Nanobody design against a Microbacterium DUF2283 protein

The target is a DUF2283 domain-containing protein from Microbacterium, and the sequence used here may be a single domain of it.

Target sequence: MGDLTYDPEVDAAYATIGRPIRPGEAARQVSVALPEGISGELLLDFDRDGHLLGVEILGASGLLRPEDVRGQ

The site combines a surface of β-strands with neighbouring loops, and it offers acidic, basic and hydrophobic side chains as well as exposed backbone. The binder is a nanobody (VHH) of 123 residues.

Starting design: QLQLQESGPGLVKPSETLSLTCTVSGGSIKLGGYFWGWIRQPPGKGLEWIGHIFSDGTPNYNPSLENRVTISVDTSKNQFSLKLSSVTAADTAVYYCARLPDELGENLENVYRGQGTLVTVSS

Predicted structure:
């Protein structure tokens, strides 16, 4: 089951696809453009085979509802 | 955008310990699936992988150096570090911190890394 975790030290969150990511499994990353007026950054992580592993959310306190950040 | 910045003394006396810190911004060491590690390039030579660490504190070291290397992570500061003990002139190199995938045989030229810092071992 996918999961959402939050790192308050850098205001970043991570959403996994399906299962926890194994150490070193992420190989490639791309930034996704956000709609005008929305601040933050979304990064997609892929393994070497091109499978989507998860999404890194930067500026997470501004992009996620407070209850979704604190419910971690 | 991810940035890695090396810091530490550029001059170390023989037999002492080389100590470097990498500060990471624009990404989280605690989260995700990347290794964080150190590579170096001695003068006139190619890049050498020193070791890496995952956010859970589990390190992996180059066997040729493992007796002298400690890599640590501090997720509360979003930093990781290198200590290389008992240094000699052969340890003079440009040291880079880097974000590394799981493959140890990957081309080190193409990893995401800092600008590098020269460490000279000299009396």
């Amino acid at each position: 089951m996918g999961d959402l975790t939050y790192d308050p030290e850098v205001d970043a969150a991570y959403a996994t696809i399906g299962r926890p990511i194994r150490p070193g499994e992420a190989a490639r990353q791309v930034s996704v453009a956000l709609p005008e007026g929305i601040s933050g950054e979304l990064l997609l992580d892929f393994d070497r085979d091109g499978h989507l592993l998860g999404v890194e959310i930067l500026g997470a306190s501004g992009l996620l509802r407070p209850e979704d950040v604190r419910g971690q | 955008q991810l940035q890695l910045q090396e810091s530490g003394p550029g001059l170390v006396k023989p037999s002492e310990t080389l100590s470097l810190t990498c500060t990471v911004s624009g990404g989280s060491i605690k989260l995700g699936g990347y290794f964080w590690g150190w590579i170096r390039q001695p003068p006139g030579k190619g890049l050498e992988w020193i070791g890496h660490i995952f956010s859970d504190g589990t390190p992996n070291y180059n066997p040729s150096l493992e007796n002298r290397v400690t890599i640590s992570v501090d997720t509360s500061k979003n930093q990781f570090s290198l200590k290389l003990s008992s240094v000699t002139a052969a340890d003079t190199a440009v040291y880079y911190c880097a974000r590394l995938p799981d493959e140890l045989g990957e081309n080190l030229e193409n990893v995401y890394r800092g600008q590098g810092t020269l460490v000279t071992v000299s009396s």

Residues are numbered sequentially along each chain, without an antibody numbering scheme. Every structure described here, and every rise, fall or lack of change in affinity, is a computational estimate and has not been measured.

At the start, much of the interface comes from the binder's CDR1. Its S28, K30 and L31 gather around target D7, its G33, Y34 and F35 lie along the target loop from P23 to A26, and Y34 also hydrogen-bonds to target D45. F54 in CDR2 rests against target P23. In CDR3, R99 hydrogen-bonds to target Q29, D102 meets the backbone of target G24, and E103 forms a salt bridge with target R48. Each step is made on the working design, meaning the best design so far, and is compared with it.

1. G33Y in CDR1 raises predicted affinity. The glycine offers only backbone hydrogen bonds, to target G24 and E25. Tyrosine keeps these, extends the pairing to A26, and lays its ring against target Y14 and I21. Nearby, binder L31 reaches target Y6 and binder Y34 bonds to the backbone of target R28, while binder S28 loses its backbone bond to target E56. The likely benefit is that the ring covers hydrophobic surface that glycine leaves bare. Y33 enters the working design.

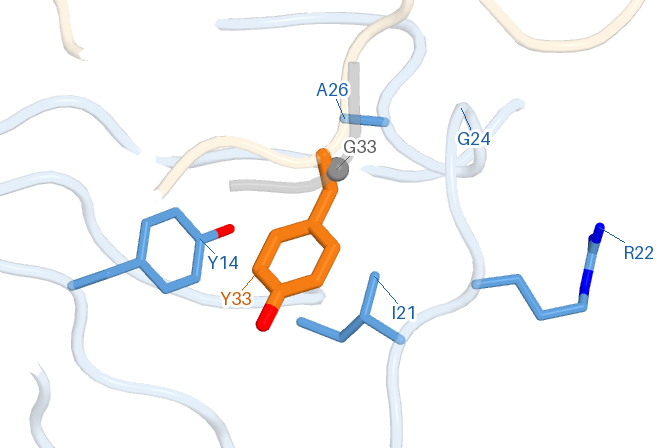
G33Y with target Y14, I21, R22, G24 and A26, showing the old side chain in gray, the new one in orange and target residues in blue. Dashes in these pictures mark polar contacts in a single prediction; the text goes by what most predictions agree on, which may be fewer bonds.

2. With S55V in CDR2, predicted affinity falls. Neither serine nor valine makes a lasting contact with the target, so the contacts do not explain the result. A β-branched, nonpolar residue may suit the binder's own loop less well than a small polar one, but that is conjecture. The working design keeps S55.

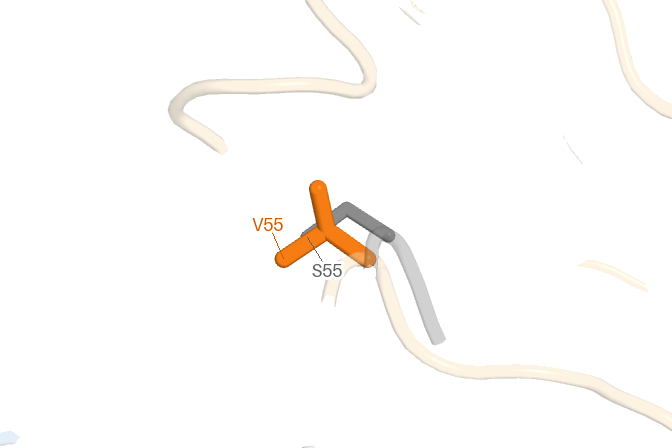
S55V, with no target residue near enough to be drawn.

3. Predicted affinity rises with F54D in CDR2. Both side chains rest against target P23, and the differences appear in CDR1. Binder K30 gains a salt bridge with target D7, binder S28 settles against the same aspartate, and binder Y33 reaches target T16. In exchange, Y33 gives up its backbone bonds to target E25 and A26, and binder L31 leaves target Y14. The smaller, polar residue may let CDR1 seat itself more favorably while removing a ring that the proline contact does not need. D54 is carried forward.

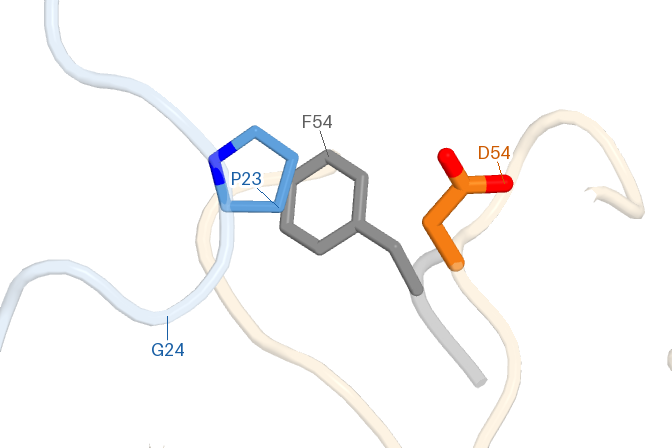
F54D beside target P23 and G24.

4. R99E in CDR3 makes predicted affinity fall sharply. In the working design, the arginine hydrogen-bonds to target Q29 and forms a salt bridge with target E56. Glutamate does neither and puts its negative charge close to E56, so attraction probably turns into repulsion. Elsewhere, binder Q1 loses its backbone bond to target E41, and binder K30 its salt bridge with target D7. Binder Y33 leaves target T16 and regains the backbone bonds to E25 and A26, while binder Y34 comes against target A26. R99 stays.

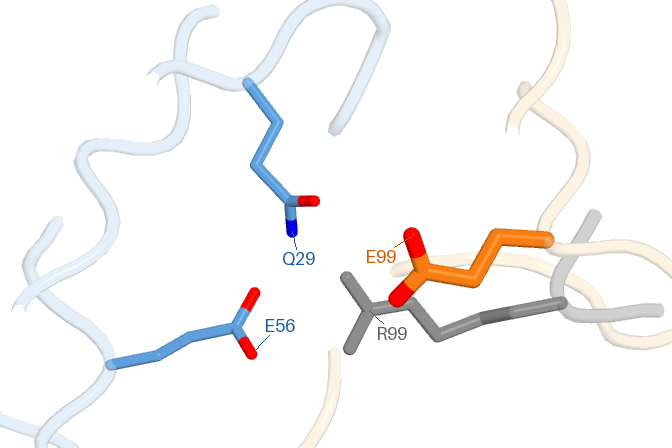
R99E with target Q29 and E56.

5. Y33L in CDR1 brings a large fall in predicted affinity. The tyrosine lies across target Y14, T16 and I21 while its backbone bonds to target G24. With leucine, the complex cannot be modelled reliably, so there are no new contacts to interpret. Leucine is hydrophobic but shorter and without a flat face, which suggests that this patch needs the shape of a ring as well as nonpolar surface. The working design retains Y33.

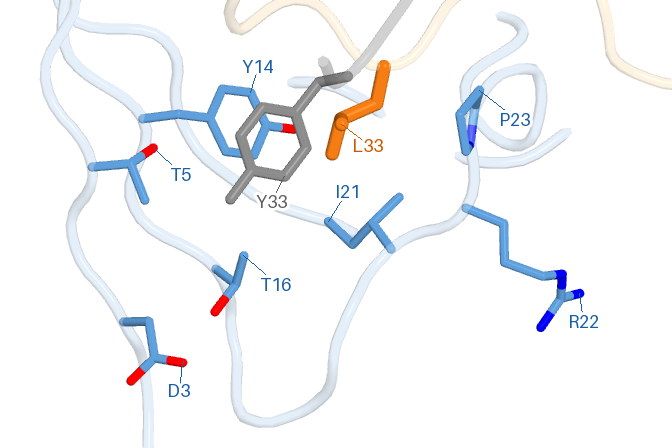
Y33L among target residues including Y14, T16, I21 and P23.

6. After D102E in CDR3, predicted affinity rises. The aspartate sits against target G24 and shares a backbone hydrogen bond with it. Glutamate preserves that arrangement, adds contact with target E25, and forms a salt bridge with target R22. Since the charge is unchanged, the gain probably comes from reach, with the extra methylene bringing the carboxylate within range of the arginine. E102 joins the working design.

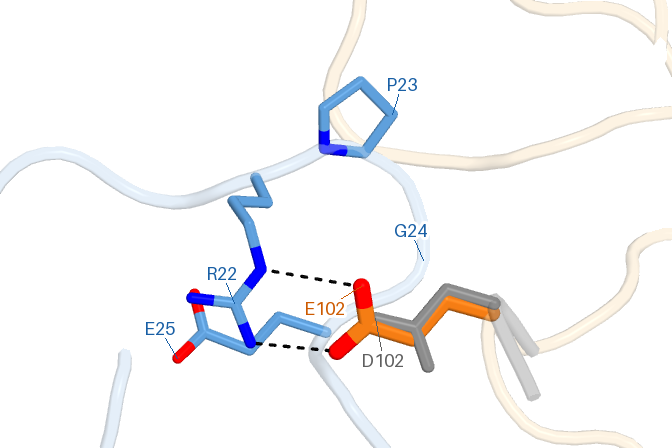
D102E alongside target R22, P23, G24 and E25.

7. Predicted affinity falls steeply with L31I in CDR1. The leucine nestles against target T5, Y6, D7 and A13 on the strand surface. Isoleucine keeps most of this but trades Y6 for A12, a modest change for so large an effect. The two residues are isomers, so shape is the likely cause: branching next to the backbone may fit the surface poorly or strain CDR1. L31 is kept.

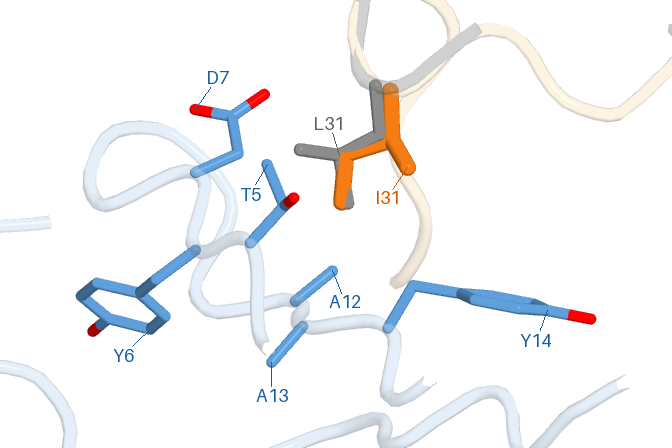
L31I with target T5, Y6, D7, A12, A13 and Y14.

8. Y112R in CDR3 leaves predicted affinity about level. Tyrosine hydrogen-bonds to target Q29, and arginine does the same. Both are long side chains with a hydrogen-bond donor at the tip, which may be why they can stand in for each other despite their different charge and shape. The working design keeps Y112.

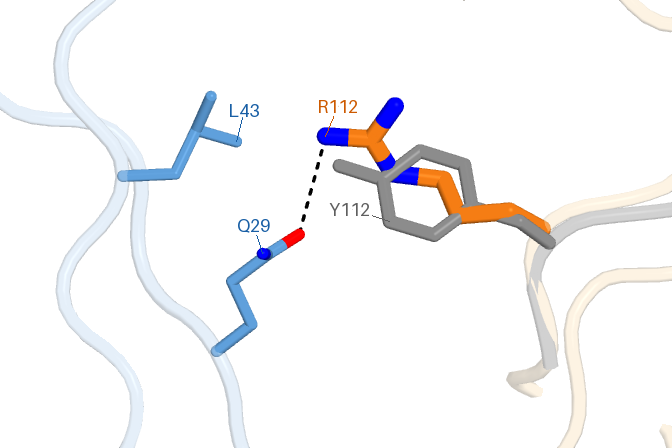
Y112R near target Q29 and L43.

9. With L31F in CDR1, predicted affinity falls a long way. No dependable placement of the binder emerges, so the fate of leucine's contacts with target T5, Y6, D7 and A13 is unknown. A rigid phenyl ring may be too bulky for the space. Together with step 7, this suggests that the strand surface favors the particular outline of leucine over hydrophobic residues in general. The mutation is dropped.

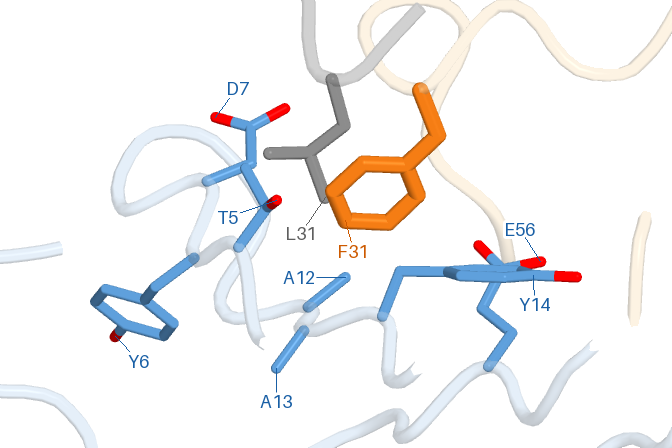
L31F among target residues including T5, Y6, D7, A13 and Y14.

10. Y112Q in CDR3 causes a large fall in predicted affinity. The hydrogen bond to target Q29 disappears, and glutamine finds no stable partner on the target. It can donate hydrogen bonds, but is presumably too short to span a gap that tyrosine and arginine both cross. CDR1 also reverses the changes of step 3. Binder S28 no longer rests against target D7, binder K30 loses its salt bridge there, binder L31 returns to target Y14, and binder Y33 exchanges target T16 for backbone bonds to E25 and A26. The working design is unchanged.

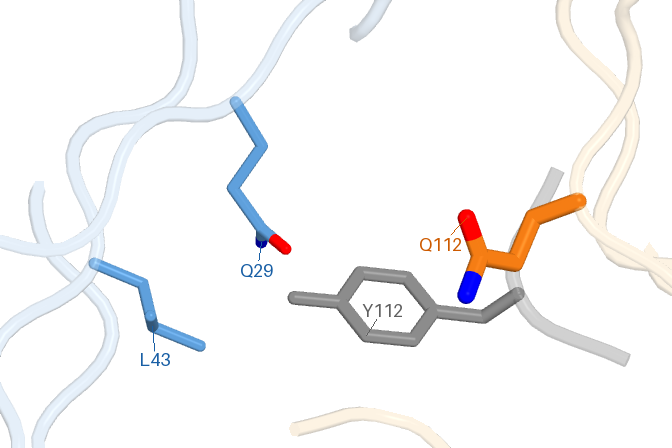
Y112Q near target Q29 and L43.

11. N60S in CDR2 is combined with V111L and Y112R in CDR3, and predicted affinity rises. Binder positions 60 and 111 have no persistent contact with the target before or after, and R112 preserves the hydrogen bond to target Q29. The contacts therefore leave the gain unexplained. Y112R alone is neutral in step 8, which points to one or both of the other mutations, or to the combination, perhaps acting through the binder's own structure. All three are carried forward.

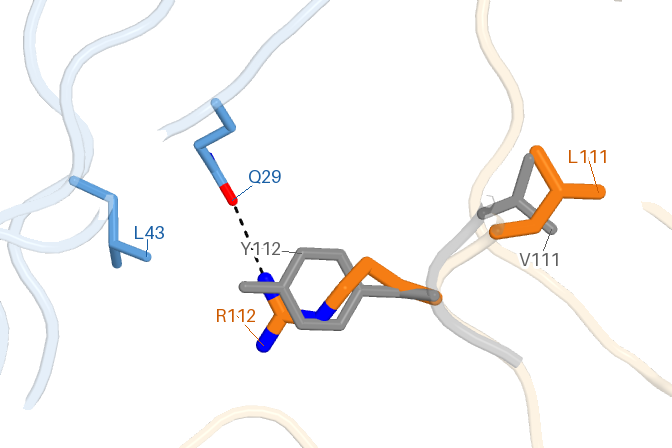
Y112R and V111L with target Q29 and L43.

12. Predicted affinity falls heavily with Y33T in CDR1. Threonine still touches target Y14 and I21, but loses tyrosine's contact with T16 and the backbone bond to G24. Binder E102 also comes away from target E25. A short, β-branched side chain seems unable to fill the patch while holding its backbone against the target loop. Glycine, leucine and threonine all do worse here than tyrosine, consistent with a need for a long aromatic side chain. Y33 remains.

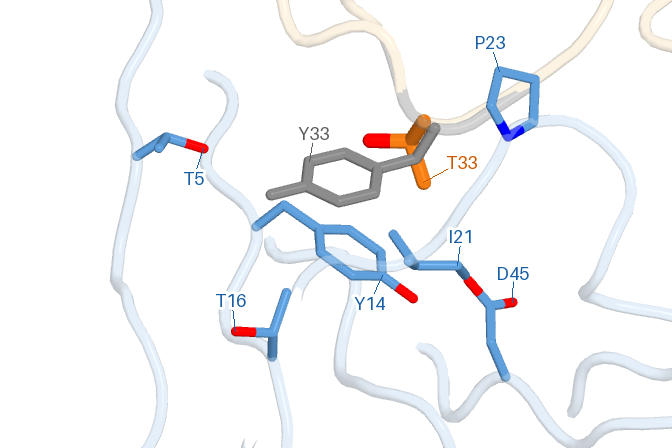
Y33T with target residues including Y14, T16, I21 and P23.

13. R99Y in CDR3 sends predicted affinity far down. The variant yields no trustworthy model of the complex to set beside arginine's bonds to target Q29 and E56. Tyrosine can donate a hydrogen bond but cannot supply the positive half of a salt bridge. Since both an acidic and a neutral replacement do badly, the positive charge next to E56 probably matters. The working design keeps R99.

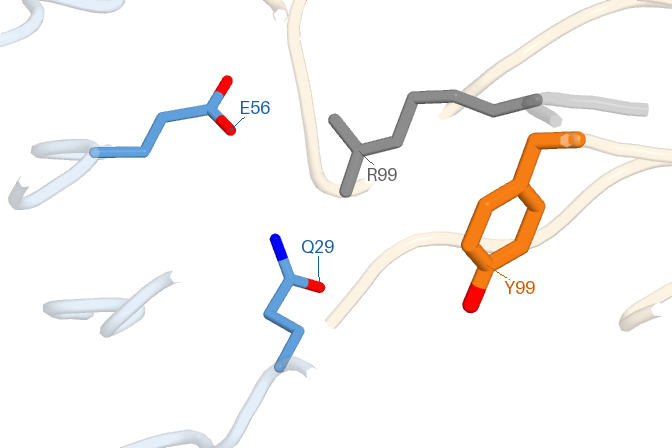
R99Y with target Q29 and E56.

14. With F35L in CDR1, predicted affinity rises. Leucine lies against target P23 and G24 just as phenylalanine does, so the contacts give no clear reason. A smaller, more flexible hydrophobic side chain may fit more comfortably against this proline and glycine stretch of the loop. L35 becomes part of the working design.

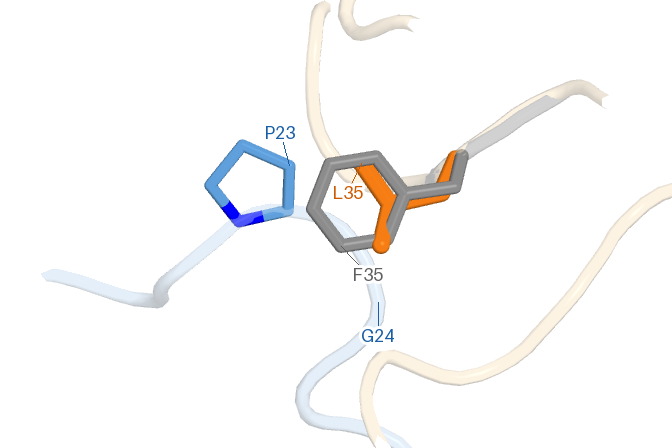
F35L beside target P23 and G24.

15. Predicted affinity holds roughly steady with K30R in CDR1. Lysine leans on target D7 and forms a salt bridge with it. Arginine does both and also pairs with target E9. The added salt bridge brings no clear benefit, possibly because charged groups at a surface give up favorable interactions with water in order to pair. Either basic residue appears to serve, and K30 stays.

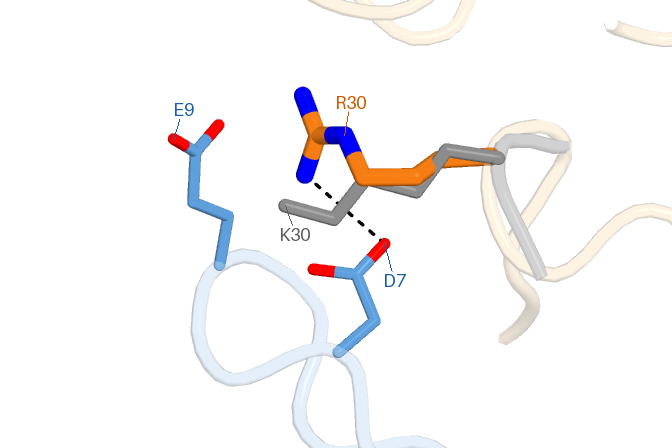
K30R with target D7 and E9.

16. G27S in CDR1 makes little difference to predicted affinity. The glycine only grazes target V10, A12 and L58. Serine adds a hydrogen bond to target E56, and binder framework residue N78 comes against target V10. There seems to be room for a small side chain, although the new bond may only repay the loss of glycine's backbone freedom. The working design retains G27.

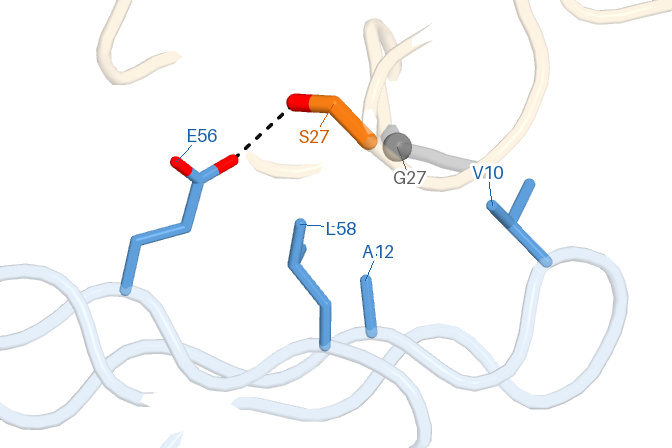
G27S with target V10, A12, E56 and L58.

17. G27E in CDR1 produces a steep fall in predicted affinity. Where glycine makes only glancing contact, glutamate reaches out to hydrogen-bond with target Q29 and touch L43, but it also brings a negative charge close to target E56. Binder Y34 loses its own bond to Q29, and binder K30 its salt bridge with target D7. Binder L31 regains target Y14, and binder Y33 again swaps target T16 for backbone bonds to E25 and A26. Repulsion and crowding probably outweigh the new contacts, and the mutation is discarded.

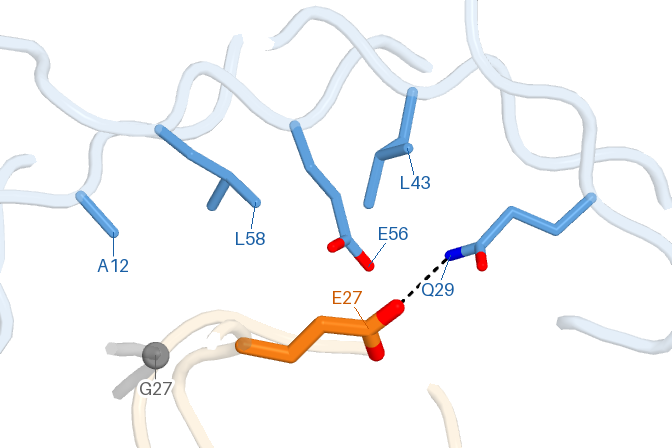
G27E with target A12, Q29, L43, E56 and L58.

18. With G27I in CDR1, predicted affinity falls sharply. Isoleucine presses against target E56 and L58, in space that glycine leaves open. It carries no charge, so repulsion cannot be the only hazard at this position. Its bulk may distort CDR1 or screen the E56 carboxylate from water. A limit on size would fit the results for serine, glutamate and isoleucine alike. G27 is kept.

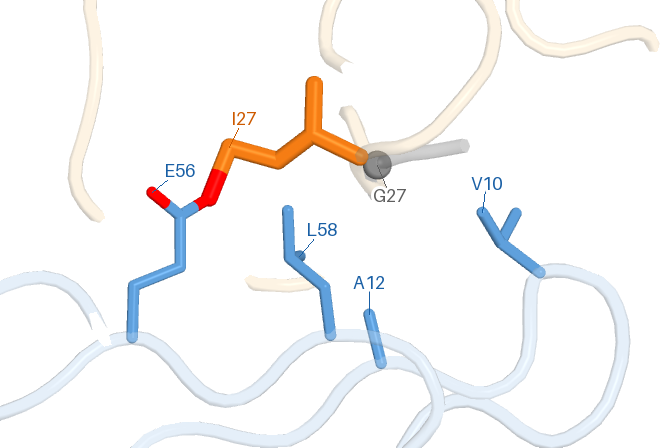
G27I with target V10, A12, E56 and L58.

19. Predicted affinity falls with L35Y in CDR1. Leucine touches both P23 and G24 of the target, whereas tyrosine holds only P23. Phenylalanine also does less well than leucine, even with both contacts intact, so the shared drawback may be a rigid ring against this part of the loop. The working design keeps L35.

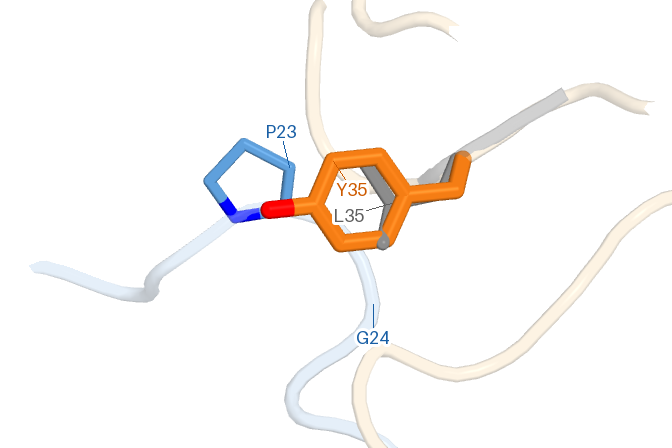
L35Y beside target P23 and G24.

The best design overall is the one reached in step 14, carrying G33Y, F35L, F54D, N60S, D102E, V111L and Y112R. Its predicted affinity is far above that of the starting design, and its interface is modelled with confidence.

Final design: QLQLQESGPGLVKPSETLSLTCTVSGGSIKLGYYLWGWIRQPPGKGLEWIGHIDSDGTPSYNPSLENRVTISVDTSKNQFSLKLSSVTAADTAVYYCARLPEELGENLENLRRGQGTLVTVSS

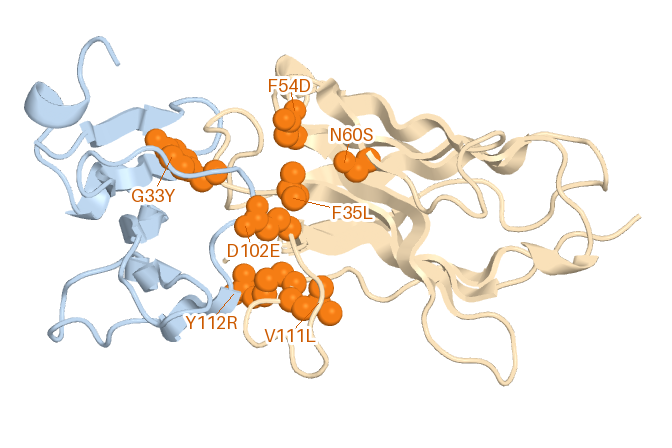
The whole final complex, with the target in pale blue, the binder in pale orange and the side chains that differ from the start as orange spheres.

The predictions favor a binder whose CDR1 fits the target's hydrophobic surfaces by shape. That means leucine at 31 against target T5, Y6, D7 and A13, tyrosine at 33 across target Y14, T16 and I21, and leucine at 35 against target P23 and G24. Binder position 27 is best kept small, as glycine or serine, and aspartate is preferred to phenylalanine at 54.

Around these residues, the predictions favor complementary charges and polar side chains with enough reach: lysine or arginine at 30 for target D7, arginine at 99 for target E56 and Q29, glutamate at 102 for target R22, and arginine or tyrosine at 112 for target Q29. Binder Y34 bonds to target Q29, D45 and E56, and binder Q1, S28 and E103 engage target E41, D7 and R48 respectively, though no mutation tests these positions. Binder S60 and L111 are supported only as a group with R112.

The predictions disfavor an acidic residue near target E56, whether at binder position 27 or 99, and the loss of positive charge at 99. They also disfavor bulk at 27, isoleucine or phenylalanine at 31, smaller nonaromatic residues at 33, aromatic rings at 35, valine at 55 and the shorter glutamine at 112. Extra backbone bonds from binder Y33 to the target loop appear to be a poor trade when they come at the cost of its contact with target T16 and the salt bridge from binder K30 to target D7.